# Substitutions in a minibinder against a rhodanese domain

A proline in a loop of the target, a rhodanese domain-containing protein, sat with binder side chains gathered around it. Nearby, the target offered an asparagine, an arginine and several aromatic rings, which a 63-residue minibinder faced mainly with its second helix.

Target sequence: MLPLITRDELRDGLETGTLVAVDTMPTAYYEKEHLPGAVNIPGFPYEQAAGSTDRHAPVVLPDRSADIVVYCANAPCRNSEFVGARLIELGYPNVRKYREGIEDWVAAGLPTVAAP

Starting binder: QSFEEKLAEMERFYLAARRRIRREYESPEDAEEEADNFLRMFINEYFDDPEEFEEAYEFLRRQ

The two are predicted to dock like this:
């Protein structure tokens, strides 16, 4: 199980540039709405999450020492678990999960962005 | 592959995945929420068009 981060800690870290958020939804979902500054590593289908992480991580997470937060839609969503576990295997030691996901972020009235 | 052929294939796969989710999650509410997450992401693999997406979603969630 990945260590958890709260919504408020994540918001503060994004505002200060000290955390990197990783959106683990399919790319189509990420393009429509994601946390400000988040990069995308699609974690679905679950059987493909490890391969997806291998392909995307070198491009979107070039700093292995970054403080990373993975998230997906809501608390039952599993994408972030698969992606986060693979990131640790690839040598990213600082990975936490925002368990409540983007639905909690939106419900709290926090801003989202669409992909360039 | 026609729209109807895609739906028939998806139905079998989705129902199997939904049964697995219902066994794995302790909370019935969490299981149903994850089954819905799965369904929406799964449909996204088959259809780009919003009308086809909505039609597929309404059909499959009722099964």

Each design applied one or two substitutions to the working design, meaning the best binder so far. All structures and effects on binding were computed, and none was measured.

## Design 1: positions 30 and 38

According to the prediction, changing aspartate 30 to asparagine and phenylalanine 38 to arginine made the binder far worse at holding the target. On the binder's second helix, Asp30 had rested against target Pro76, and Phe38 against target Phe44. The variant could not be placed reliably, and neither substitution could be blamed alone.

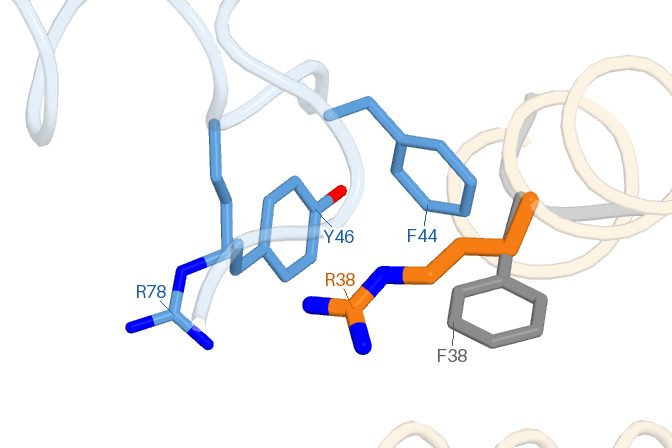
Phenylalanine 38 (gray) to arginine (orange), overlaid on the earlier pose, with target Phe44, Tyr46 and Arg78 in blue. Here and below, any dashes link polar atoms that lie close in one sampled model; the discussion ignores those that don't recur across predictions.

## Design 2: positions 24 and 30

Here is what glutamate 24 to serine and aspartate 30 to isoleucine did together: they sharply lowered predicted affinity. Glu24, on the binder's first helix, had formed a salt bridge with target Arg78, which a neutral serine cannot supply. The contact with target Pro76 was also at stake, and the uncertain structure left the two effects unseparated.

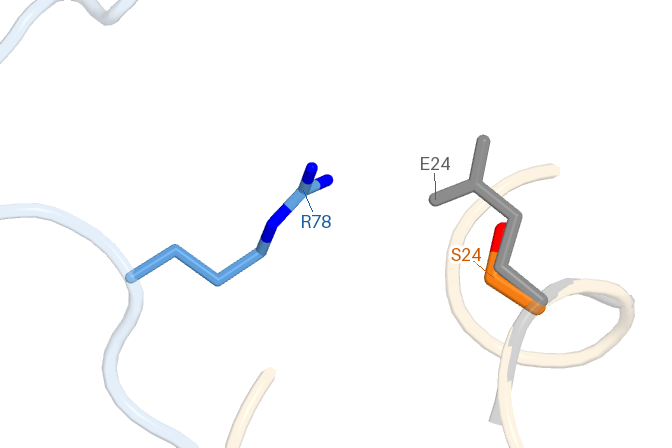
Glutamate 24 to serine, overlaid on the earlier pose beside target Arg78.

## Design 3: position 24

Glutamate 24 to arginine probably impaired binding severely, the model indicated. No dependable arrangement emerged, but the substitution put a positive charge where the binder had paired with target Arg78, plausibly turning attraction into repulsion.

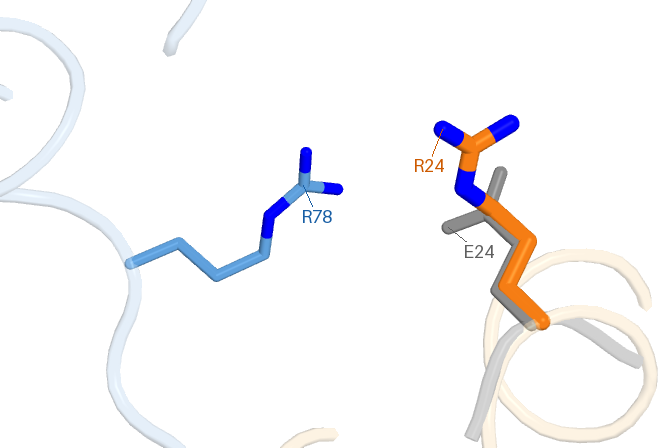
Glutamate 24 to arginine, overlaid on the earlier pose beside target Arg78.

## Design 4: positions 34 and 38

Glutamate 34 to aspartate with phenylalanine 38 to valine likely disfavored complex formation, as modelled. Binder Glu34 had touched target Pro76 and hydrogen-bonded to Tyr46 and the backbone of Cys77, while binder Phe38 had met target Phe44. Both replacements were shorter and may have fallen out of reach, although their contacts remained uncertain.

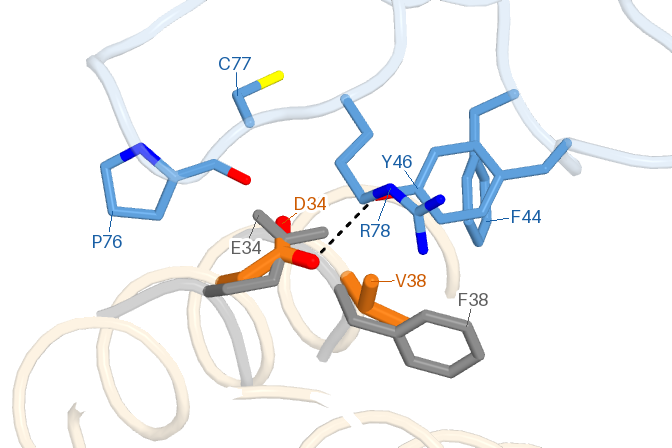
Glutamate 34 to aspartate and phenylalanine 38 to valine, with target Phe44, Tyr46, Pro76, Cys77 and Arg78.

## Design 5: position 45

For the binder in the modelled complex, glutamate 45 to aspartate was a strongly affinity-reducing change. Glu45, on the second helix, had only grazed target Phe44 and Pro45, yet shortening it left the binder without a clear placement. Such light contacts did not explain so large a loss.

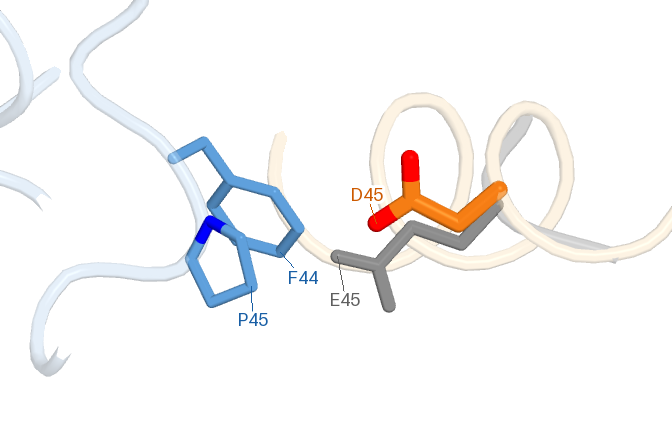
Glutamate 45 to aspartate, overlaid on the earlier pose near target Phe44 and Pro45.

## Design 6: position 30

Compared with the working design, aspartate 30 to isoleucine produced much looser predicted binding. A hydrophobic side chain might have seemed a natural partner for target Pro76, but the complex became poorly defined. Perhaps the branched isoleucine fitted badly, or the aspartate's charge mattered. This substitution alone could have accounted for the loss in design 2.

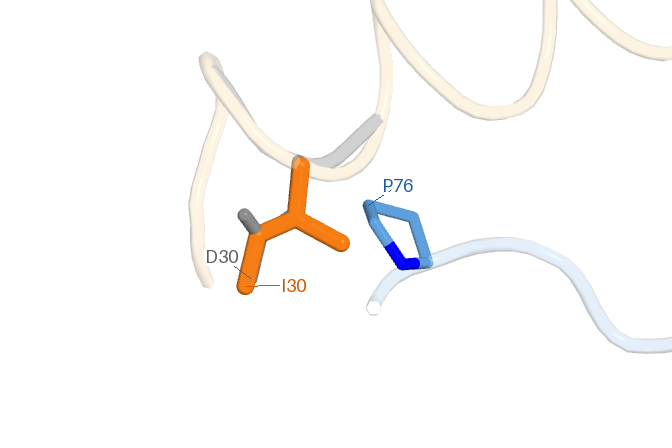
Aspartate 30 to isoleucine, overlaid on the earlier pose beside target Pro76.

## Design 7: position 38

According to the prediction, phenylalanine 38 to tyrosine made the binder far better at holding the target. The ring stayed against target Phe44 and now reached Tyr46 too. Binder Met41 also gained packing and a backbone hydrogen bond with target Tyr29. Keeping the aromatic ring while extending it with a hydroxyl apparently improved the fit, and this became the working design.

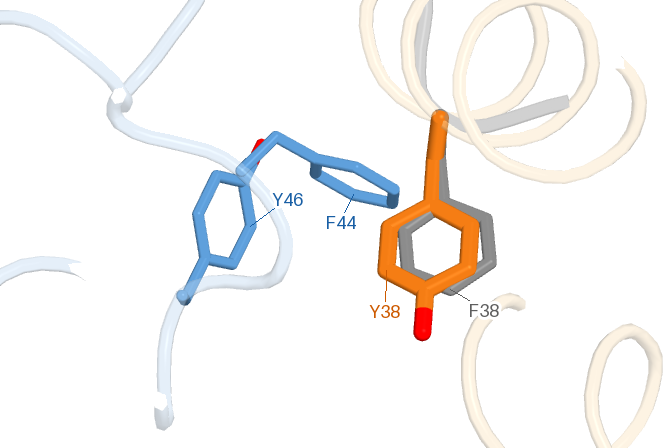
Phenylalanine 38 to tyrosine, with target Phe44 and Tyr46.

## Design 8: position 42

Here is what phenylalanine 42 to leucine did: it kept predicted affinity about the same. Phe42, on the binder's second helix, had leaned on target Phe44, whereas leucine only brushed it. Close packing there seemed to contribute little, and the working design kept its phenylalanine.

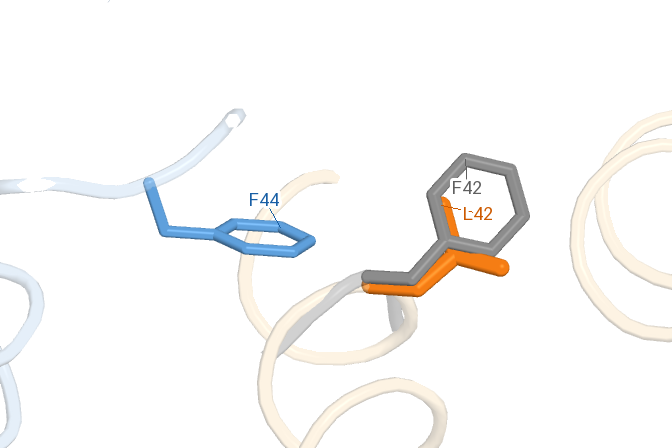
Phenylalanine 42 to leucine, with target Phe44.

## Design 9: position 30

Aspartate 30 to isoleucine, now in the binder carrying Tyr38, probably impaired binding greatly, judging by the model. Aspartate had again lain against target Pro76, and isoleucine again gave no trustworthy structure. Better aromatic packing elsewhere evidently did not compensate.

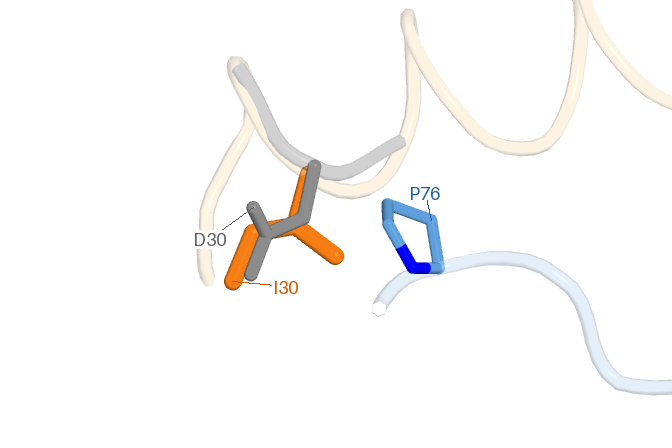
Aspartate 30 to isoleucine, with target Pro76.

## Design 10: position 37

Asparagine 37 to serine was predicted to disfavor complex formation strongly. From the middle of the binder's second helix, Asn37 had hydrogen-bonded to target Asn74. Serine can also form hydrogen bonds but may have been too short for this one; the variant's placement was too doubtful to tell.

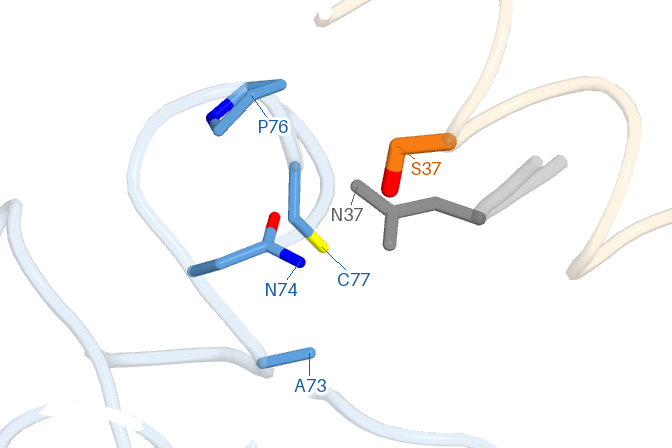
Asparagine 37 to serine, with target Ala73, Asn74, Pro76 and Cys77.

## Design 11: positions 24 and 30

In the computed complex, glutamate 24 to arginine with aspartate 30 to arginine was a heavily affinity-reducing change. The acids had contacted target Arg78 and Pro76, respectively, and no settled binding mode survived their replacement. Repulsion from Arg78 was a reasonable inference, as in design 3, though each substitution's share was unknown.

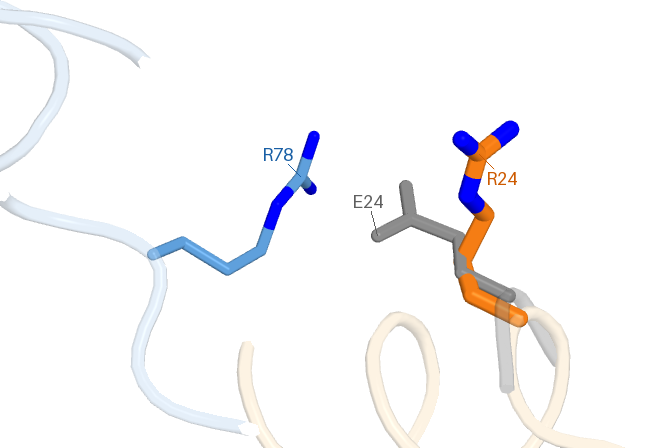
Glutamate 24 to arginine, overlaid on the earlier pose near target Arg78.

## Design 12: positions 33 and 45

Relative to the working design, glutamate 33 to aspartate with glutamate 45 to phenylalanine produced far looser modelled binding. Glu33, on the binder's second helix, had hydrogen-bonded to target Asn74 and touched Pro76, while binder Glu45 by then rested on target Pro45. The new contacts could not be read with confidence, so either substitution, or both, could have been responsible.

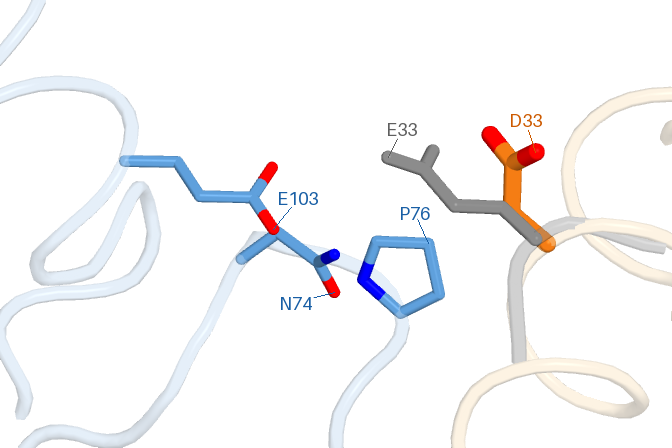
Glutamate 33 to aspartate, with target Asn74, Pro76 and Glu103.

## Design 13: positions 25 and 29

According to the prediction, tyrosine 25 to leucine with glutamate 29 to arginine made the binder much worse at holding the target. Tyr25, in a binder loop, had lain against target Pro76 and Arg78 and hydrogen-bonded to the Pro76 backbone. Leucine, which has no hydroxyl, kept only the Arg78 contact, and new packing by binder Glu34 against target Cys77 and Arg78 did not make up the difference. Binder position 29 had no lasting target contact before or after, which pointed toward the lost tyrosine without excluding an effect of the reversed charge.

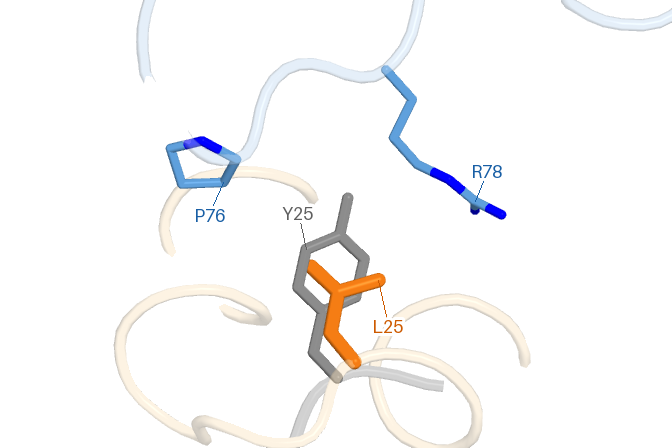
Tyrosine 25 to leucine, with target Pro76 and Arg78.

## Design 14: position 33

Here is what glutamate 33 to isoleucine did: it raised predicted affinity. Isoleucine gave up the hydrogen bond and packing with target Asn74 but stayed against Pro76. It also removed a negative charge close to target Glu103, a charge that the aspartate of design 12 had retained. Relief from that repulsion may have outweighed the lost bond, and Ile33 joined Tyr38 in the working design.

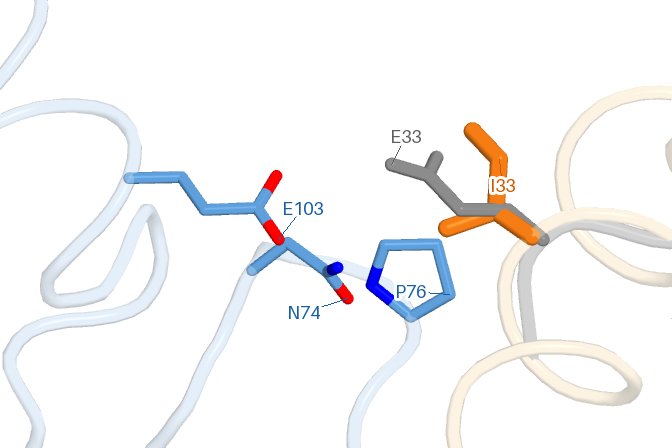
Glutamate 33 to isoleucine, with target Asn74, Pro76 and Glu103.

## Design 15: position 42

Phenylalanine 42 to tryptophan probably impaired binding, by the model's estimate. In this working design Phe42 only skimmed target Phe44. Tryptophan made fuller contact, but binder Tyr25 lost its packing against target Arg78. The larger ring may have shifted the binder, gaining a local contact at a cost elsewhere.

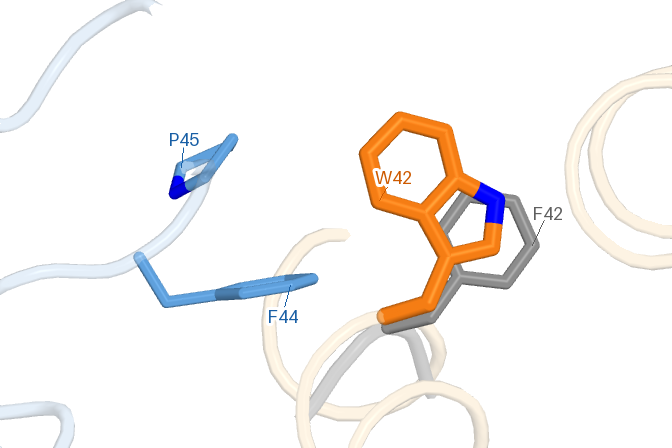
Phenylalanine 42 to tryptophan, with target Phe44 and Pro45.

## Design 16: positions 13 and 44

Phenylalanine 13 to arginine with asparagine 44 to leucine likely favored complex formation, as computed. On the binder's second helix, Asn44 had touched target Tyr29, whereas leucine covered Pro26 and Ala28 as well. Meanwhile, binder Met41 lost its contacts with target Tyr29, and binder Glu45 its packing with target Pro45. Position 13, on the first helix, made no sustained target contact in either form. Leucine's fit to a largely nonpolar patch was thus the likelier cause, but it was never tested alone. Both substitutions were kept.

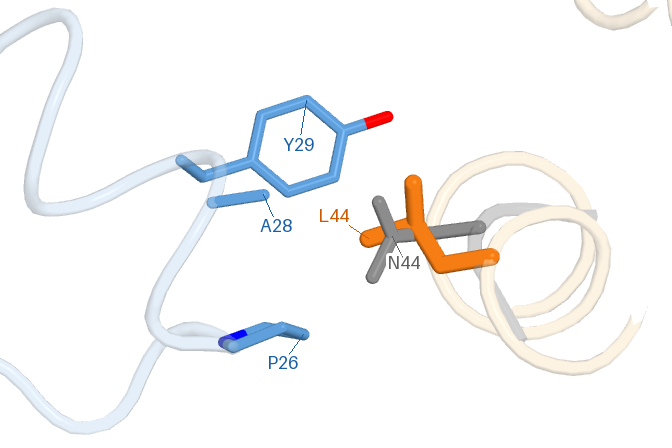
Asparagine 44 to leucine, with target Pro26, Ala28 and Tyr29.

## What the predictions favored

Design 16 was the best overall, with a confidently modelled interface and far better predicted binding than the start. It carried phenylalanine 13 to arginine, glutamate 33 to isoleucine, phenylalanine 38 to tyrosine and asparagine 44 to leucine.

Final binder: QSFEEKLAEMERRYLAARRRIRREYESPEDAEIEADNYLRMFILEYFDDPEEFEEAYEFLRRQ

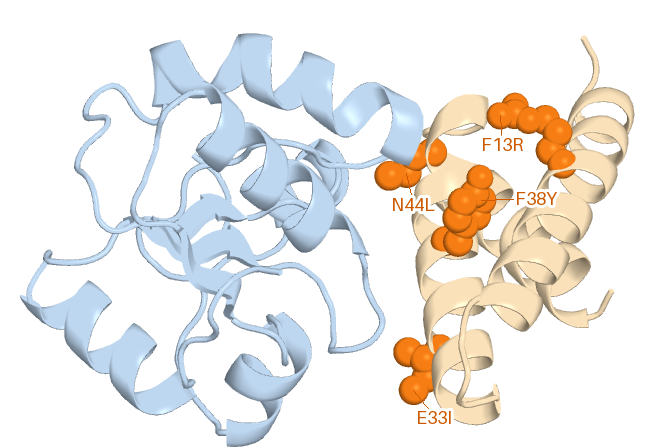
The final complex, with the target pale blue, the binder pale orange and side chains that differ from the start as orange spheres.

Around target Pro76, the predictions favored a binder with tyrosine at 25, aspartate at 30 and nonpolar isoleucine at 33. They also favored an acid at 24 for target Arg78, asparagine at 37 for target Asn74 and, less certainly, glutamate at 34 for target Tyr46.

Farther along the helix, they favored tyrosine at 38 against target Phe44 and Tyr46, and probably leucine at 44 against target Pro26, Ala28 and Tyr29. Binder Met41, never varied, nestled among target Met25, Pro26, Phe44 and Asn79, while position 42 accepted phenylalanine or leucine.

The predictions argued against arginine at binder position 24, isoleucine at 30, tryptophan at 42, and shortening the side chains at 37 or 45, however conservative that looked.